# Nanobody design against a cyclic nucleotide-binding protein

This site on a cyclic nucleotide-binding protein from unclassified Nitrosomonadales posed a mixed chemical problem. Its helices placed greasy side chains among positive charges, while nearby loops offered acids and backbone groups that cost energy to strip of water.

Target sequence: MDLVELFRHQVDLQTVPAGQVLFKEGERGNFMYVLMSGTAEIIIHNRVMETAVAGTIVGEMAIIDDNARSATVVAKSDCKFLPIERERFNFLVQRKPEFALHVMRVMVDRLRRTDAAL

Starting nanobody (VHH): QVQLQESGGGLVQPGGSLRLSCSASGSSFTIVKMGWYRQALGKQRELVANIYSSGSTNYIDSVKGRFTISRDNAKNMVYLQMNSLKPEDTAVYFCNAIAYDTDEPFTSYAYWGQGTQVTVSS

Predicted complex (target, then binder):
Amino acid sequence: MDLVELFRHQVDLQTVPAGQVLFKEGERGNFMYVLMSGTAEIIIHNRVMETAVAGTIVGEMAIIDDNARSATVVAKSDCKFLPIERERFNFLVQRKPEFALHVMRVMVDRLRRTDAAL
Amino acid sequence: QVQLQESGGGLVQPGGSLRLSCSASGSSFTIVKMGWYRQALGKQRELVANIYSSGSTNYIDSVKGRFTISRDNAKNMVYLQMNSLKPEDTAVYFCNAIAYDTDEPFTSYAYWGQGTQVTVSS
Repeated sequence: MDLVELFRHQVDLQTVPAGQVLFKEGERGNFMYVLMSGTAEIIIHNRVMETAVAGTIVGEMAIIDDNARSATVVAKSDCKFLPIERERFNFLVQRKPEFALHVMRVMVDRLRRTDAAL
Repeated sequence: QVQLQESGGGLVQPGGSLRLSCSASGSSFTIVKMGWYRQALGKQRELVANIYSSGSTNYIDSVKGRFTISRDNAKNMVYLQMNSLKPEDTAVYFCNAIAYDTDEPFTSYAYWGQGTQVTVSS
């Protein structure tokens, strides 16, 4: 699923300059994000676990289980993120159930990567 | 679709106060963010303040401590309390909303009111 194409008509993108933090591990948050442009790093316990590119989802766990951020996300280049709060996430799933399957696949891939690094 | 209606503008002396109001109406929409922009004569429209549905706010530096944005989510209202007004605050003030159609949640739109004049003059 190409999320950049799916969300191509947005007027509320959050700009995060290179070197700046979108959110930190341990923070509370009510948004997940889609990286629309630029590159970022996903960091857990001071280790870079993933380089995020356009179309990457971050912060999805906080939407699903309402817990603190499990990772830090830092912009490597100037980034634009689409913030998605829980209510909008629910409408996205209702309108296009394939979106939920895509989020599940992202979570499975991250779980398998975390298992492999332990 | 969202329709925005501003009220509360007027003429006030320096140091005075005004409260702007903006109502949002329509069907099948969820508002992500509301805010106020202003446009002085011969200038480009500039942000004044935003408020998210979560209650998070953002202000430009020139109004911090003087202006307060607030929101009544039940009524779909946003307010701008403007205290200690200065002549340089003179402008047309526009209400803005960012919203998505609950039936089409993959796209968001900006909506604008018609504006309300604020004039700060002795």

All structures and binding outcomes here were computed, not measured. Numbering is sequential along each chain, not an antibody scheme.

The starting binder made most of its contacts through CDR3, which spanned the target's helices and its His9 to Asp12 loop. In CDR1, Lys33 formed a salt bridge with target Asp12. Each round modified the running best, and only predicted improvements were carried forward.

## 1. P105F

Introduced into this binder, P105F was a predicted setback for binding. In CDR3, Pro105 had packed against target Phe91, Leu92 and Arg95, its backbone hydrogen-bonding to Arg88. Phenylalanine reached Lys96 but lost Leu92 and that bond, and binder Tyr100 lost its bond to the Arg88 backbone. Proline's rigid ring may have held the loop in shape.

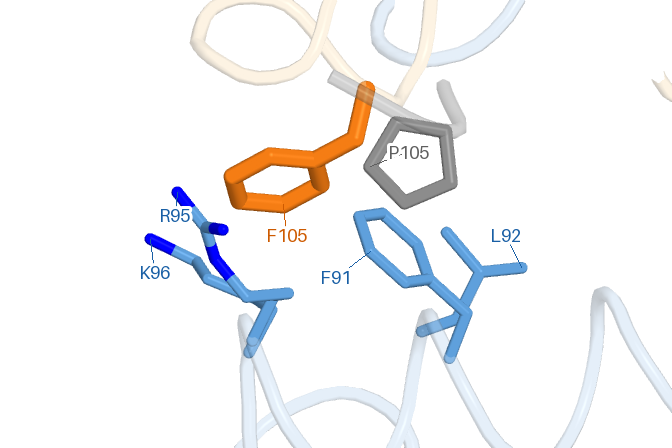
P105F (old side chain gray, new orange) with target Phe91, Leu92, Arg95 and Lys96 (blue). These views use one predicted model apiece and draw its polar contacts as dashes; the text follows the consensus of the predictions, so the two can differ.

## 2. P105A and A110M

Relative to the running best, P105A with A110M was likely detrimental to binding. Met110 in CDR3 packed against target Val11, which alanine had only grazed, but Ala105 retained just Arg95. Lost packing at 105 was a plausible cause, though the substitutions were not separated.

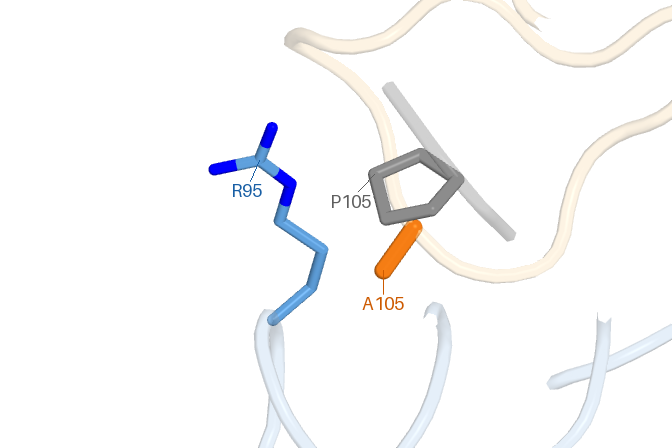
P105A with target Arg95, the old binder superimposed on the new pose.

## 3. T102K and D103L

Consider T102K with D103L, which tended to leave predicted binding alone. Lys102 lay against target Phe91 as threonine had, while Leu103 gave up a backbone hydrogen bond to Arg95. This stretch of CDR3 appeared fairly tolerant.

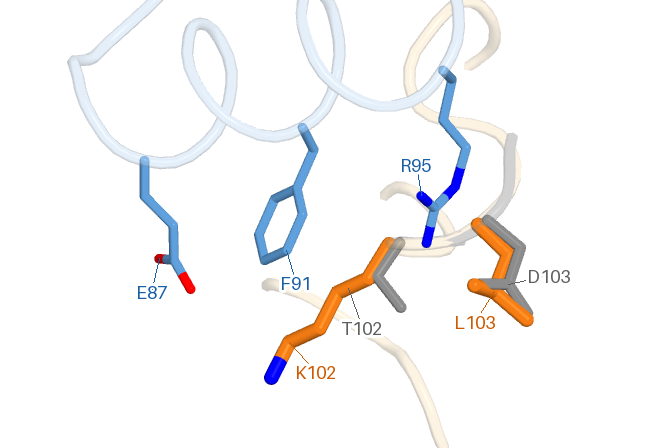
T102K and D103L with target Glu87, Phe91 and Arg95.

## 4. T107P and S108Q

Introduced together, T107P and S108Q were a major setback for predicted binding, leaving no reliable pose. Binder Thr107 had rested on target His9, while Ser108 hydrogen-bonded to Gln10 and the backbones of His9 and Val11. Proline's backbone restraint or glutamine's length could have upset this close pairing.

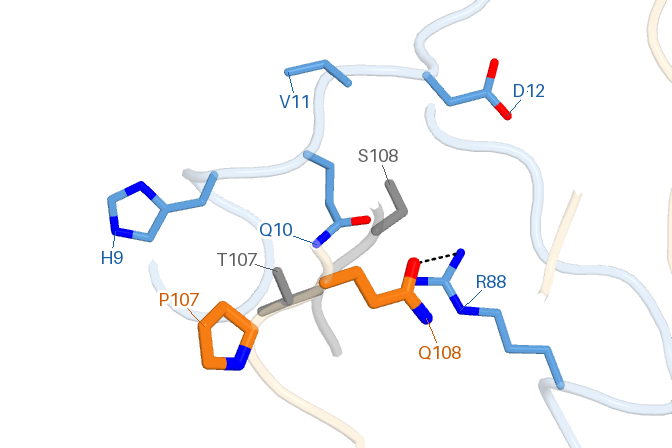
T107P and S108Q with target His9 to Asp12 and Arg88.

## 5. P105M and T107Y

P105M with T107Y was likely to weaken binding relative to the running best. Tyr107 kept the contact with target His9. Met105 added a backbone bond to Gln10 but lost Arg95, and binder Thr102 left Phe91. A more flexible loop may have seated less well.

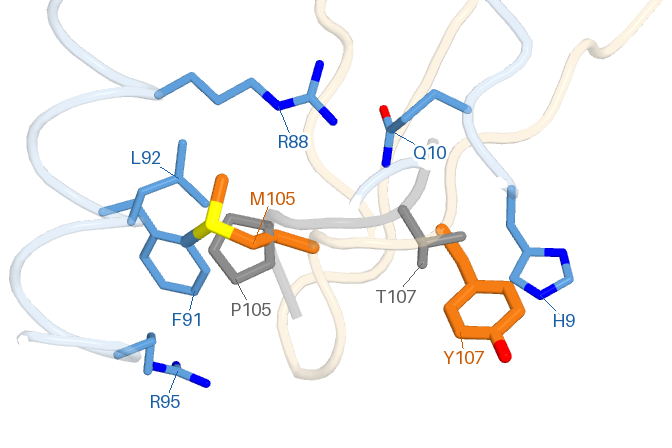
P105M and T107Y with target His9, Gln10, Arg88, Phe91, Leu92 and Arg95.

## 6. P105M and F106V

Consider P105M with F106V, which tended to worsen predicted binding. Binder Phe106 had nestled among target Leu6, Phe7, Leu92, Arg95 and Lys96, and the shorter valine no longer reached Leu92 or Arg95. Met105 also lost Leu92 and the bond to Arg88. Either substitution could have left this greasy patch underfilled.

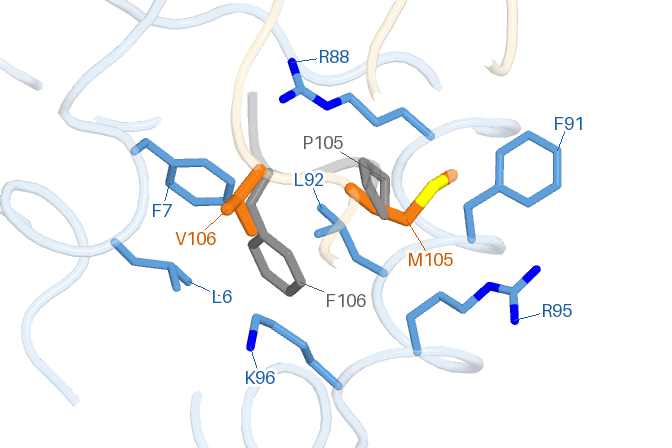
P105M and F106V with target Leu6, Phe7, Arg88, Phe91, Leu92, Arg95 and Lys96.

## 7. Y52P, Y100G and D103Y

In this binder, Y52P, Y100G and D103Y together were a severe predicted setback, and no dependable pose emerged. Glycine removed the ring that had covered target Arg88 and Phe91. Tyr52 had only brushed Asp12, but proline could have distorted CDR2. Their effects could not be separated from that of replacing Asp103 beside target Arg95.

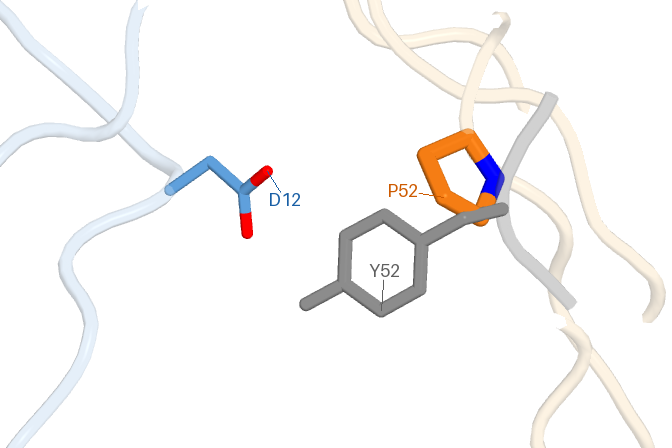
Y52P with target Asp12.

## 8. D103Y and E104N

Against the running best, D103Y with E104N was likely detrimental to binding. Tyr103 lost the backbone bond to target Arg95, binder Thr102 left Phe91, and position 104 made no lasting contact before or after. Losing that bond had been tolerated in round 3, so removing both acids near a basic helix perhaps mattered more.

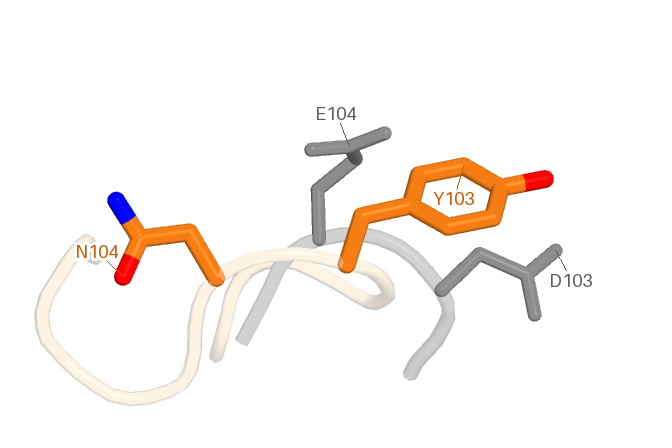
D103Y and E104N, with the old binder superimposed on the new pose and no target residue near enough to draw.

## 9. P105E

Consider P105E, which tended to lower predicted affinity. Glutamate kept proline's contacts and added a salt bridge to target Arg95, yet binder Thr102 left Phe91 and Tyr100 lost its bond to Arg88. Small, aromatic, flexible and acidic replacements had all fared worse, alone or in pairs, suggesting that proline's shaping of the loop was what counted.

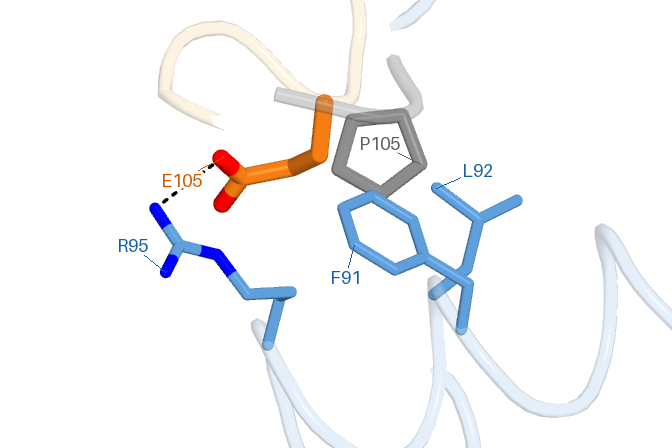
P105E with target Phe91, Leu92 and Arg95.

## 10. Y100R and T107R

Introduced as a pair, Y100R and T107R were a large setback for predicted binding, with no trustworthy pose. The binder's contacts with target Arg88, Phe91 and His9 had come here from uncharged side chains. Repulsion from Arg88 or loss of the aromatic ring may have contributed.

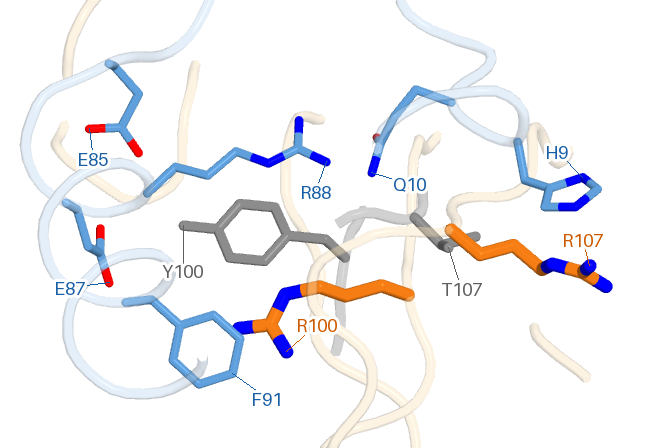
Y100R and T107R with target His9, Gln10, Glu85, Glu87, Arg88 and Phe91.

## 11. S108N

S108N was likely detrimental to binding, relative to the running best. Asparagine preserved serine's hydrogen bonds and added packing on target Gln10. However, binder Pro105 lost Leu92 and Tyr100 lost its bond to Arg88, so the larger, uncharged side chain may have nudged CDR3 without compensation.

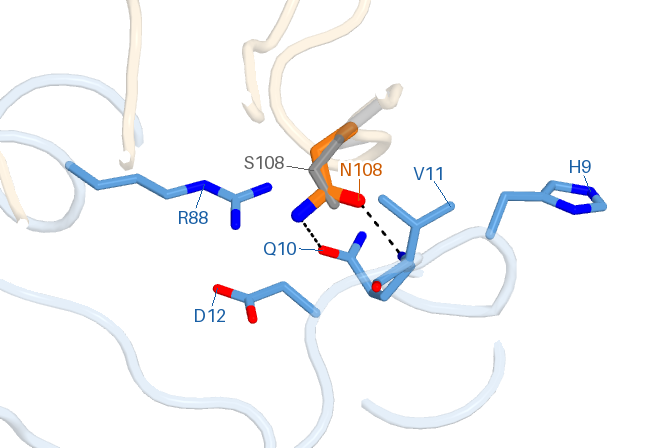
S108N with target His9 to Asp12 and Arg88.

## 12. Y100F

Consider Y100F, which tended to improve predicted binding and became the running best. The ring still packed on target Arg88 and Phe91, but the hydrogen bond to the Arg88 backbone was gone. The hydroxyl may have cost more to desolvate than it repaid. Loss of this bond was therefore unlikely to explain the earlier setbacks by itself.

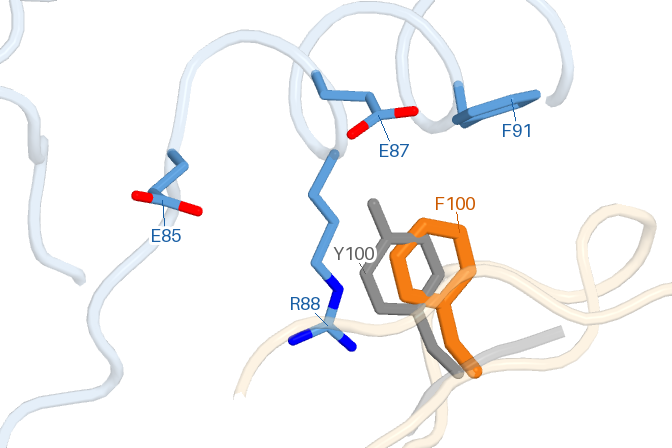
Y100F with target Glu85, Glu87, Arg88 and Phe91.

## 13. S54L, T107Q and S108Y

Introduced into the Phe100 binder, S54L, T107Q and S108Y were a major predicted setback, and the pose became uncertain. In CDR2, Ser54 had touched target Asn30 and hydrogen-bonded to Glu85, which a leucine side chain cannot do. The other substitutions added bulk against the target's His9 loop.

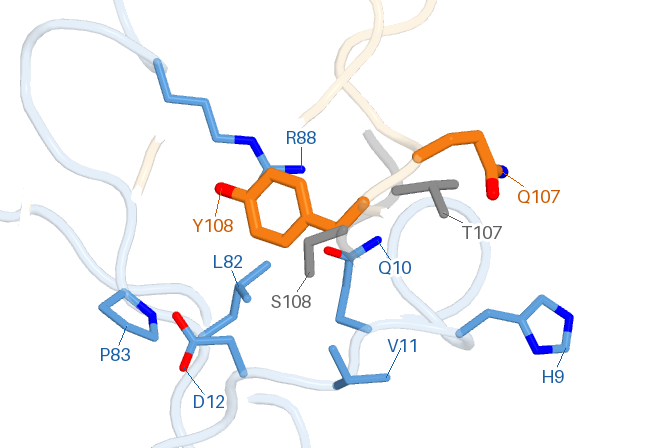
T107Q and S108Y with target His9 to Asp12, Leu82, Pro83 and Arg88.

## 14. S53R and S108D

Relative to the running best, S53R with S108D was likely neutral for binding. In CDR2, Arg53 still hydrogen-bonded to target Glu85, through backbone, and formed a salt bridge with Glu87. Asp108 kept the bonds to His9 and Val11 and paired with Arg88. Desolvating these charges, or binder Ile98 leaving Asp12, may have offset the gains.

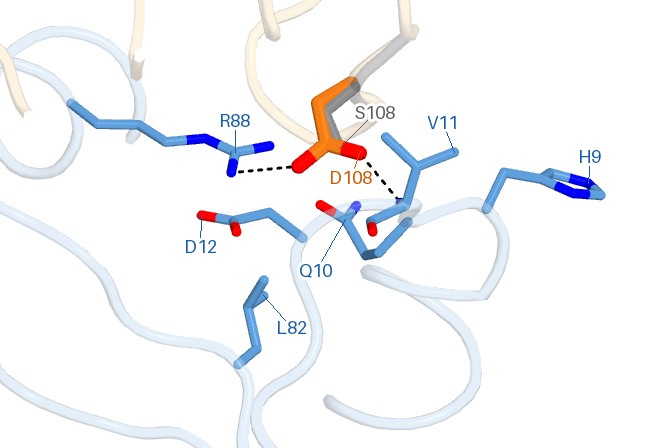
S108D with target His9 to Asp12, Leu82 and Arg88.

## 15. S108Y

Consider S108Y, which tended to worsen predicted binding sharply and gave no credible pose. A ring probably could not fit where serine had bonded to the target's His9 loop. This substitution alone could have accounted for round 13.

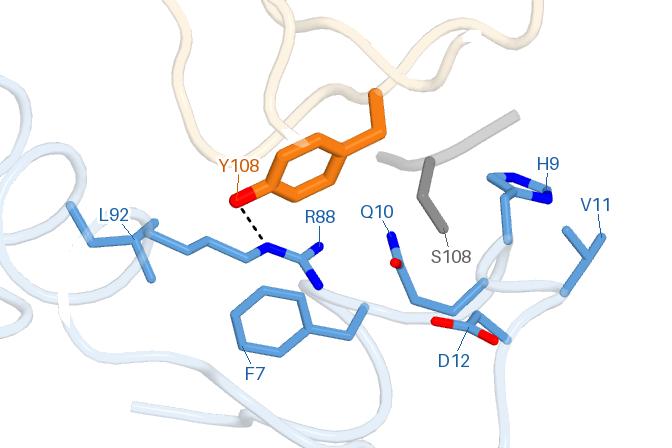
S108Y with target Phe7, His9 to Asp12, Arg88 and Leu92.

## 16. T30S and S53R

Introduced into this binder, T30S with S53R was a predicted improvement, and both were carried forward. In CDR1, Ser30 hydrogen-bonded to target Glu87, which threonine had only skimmed. Arg53 replaced serine's hydrogen bond to Glu85 with salt bridges to Glu85 and Glu87. The pair plausibly suited this acidic patch, but neither was tested alone.

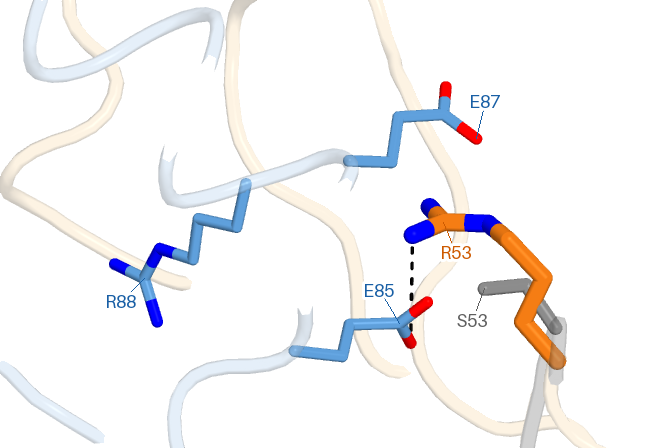
S53R with target Glu85, Glu87 and Arg88.

## 17. S30R

S30R was likely neutral for binding, compared with the running best. Arg30 exchanged serine's hydrogen bond for a salt bridge with target Glu87 and packed on Phe91, but binder Arg53 lost Glu85. The second arginine seemed to trade one charge pair for another.

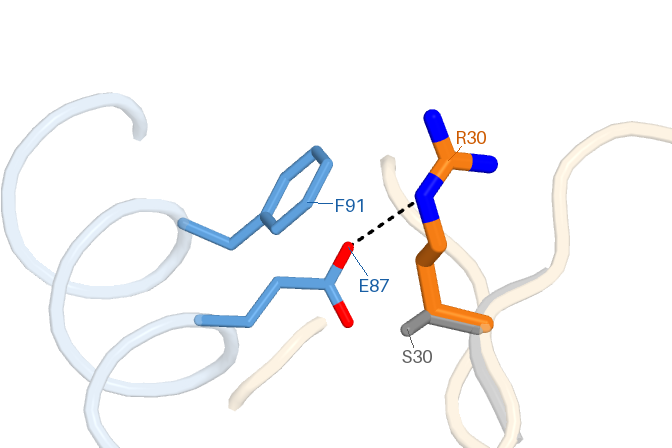
S30R with target Glu87 and Phe91.

## 18. V32I, S56T and S108D

Consider V32I, S56T and S108D, which together tended to improve predicted binding and were kept. In CDR1, valine had barely met the target, whereas Ile32 packed on Arg88. In CDR2, Thr56 came into light contact with Asn30 and Phe31. Asp108 formed a salt bridge with Arg88 and extended serine's bonding to the Asp12 backbone. Binder Tyr52 gained a bond to Asp12, while Arg53 lost its salt bridge to Glu85. Engaging Arg88 with both packing and charge may have helped, but no substitution was isolated.

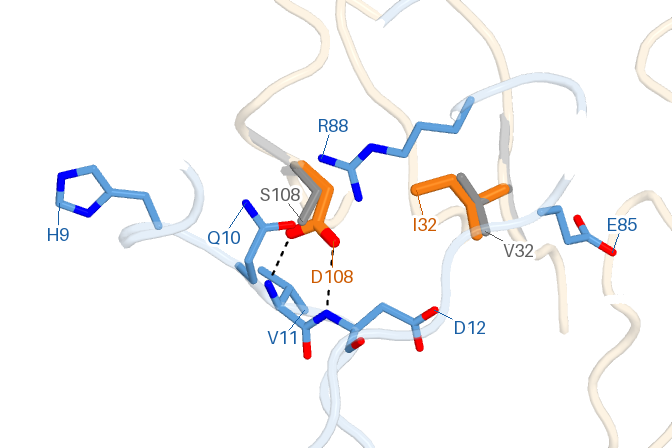
V32I and S108D with target His9 to Asp12, Glu85 and Arg88.

## The resulting design

The best design overall carried T30S, V32I, S53R, S56T, Y100F and S108D. It had a confidently modelled interface and was predicted to bind far better than the start.

Final sequence: QVQLQESGGGLVQPGGSLRLSCSASGSSFSIIKMGWYRQALGKQRELVANIYRSGTTNYIDSVKGRFTISRDNAKNMVYLQMNSLKPEDTAVYFCNAIAFDTDEPFTDYAYWGQGTQVTVSS

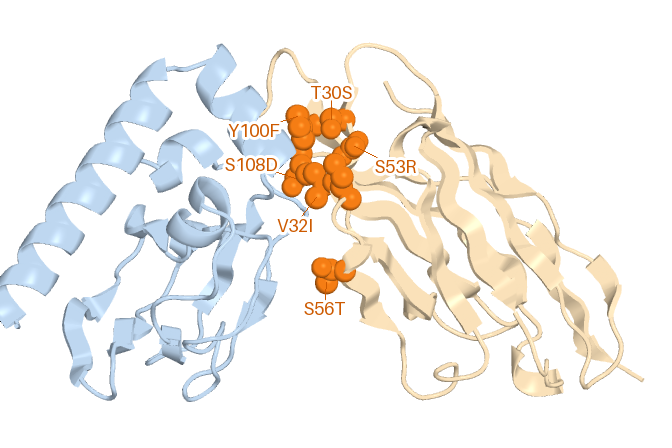
The final complex, with the target pale blue, the binder pale orange and side chains changed from the start as orange spheres.

## What this target wants

The predictions favored a shaped, largely hydrophobic CDR3 against the target's helices: phenylalanine at 100 over Arg88 and Phe91, proline at 105, and the large ring of Phe106 toward Leu6, Phe7 and Leu92. Position 108 suited serine or aspartate, compact residues that bonded to the target's His9 loop, with aspartate also pairing with Arg88.

Around this core, the favored design set binder Lys33, Tyr52 and Ile98 against target Asp12, Ile32 against Arg88, and Ser30, Arg53 and Ser54 toward Glu85 and Glu87.

The predictions argued against replacing Pro105 or putting asparagine or anything bulkier at 108. Less directly, they disfavored losing the ring at 100 or 106, changing Thr107, or removing both acids at 103 and 104. An added salt bridge was no guarantee of better predicted binding.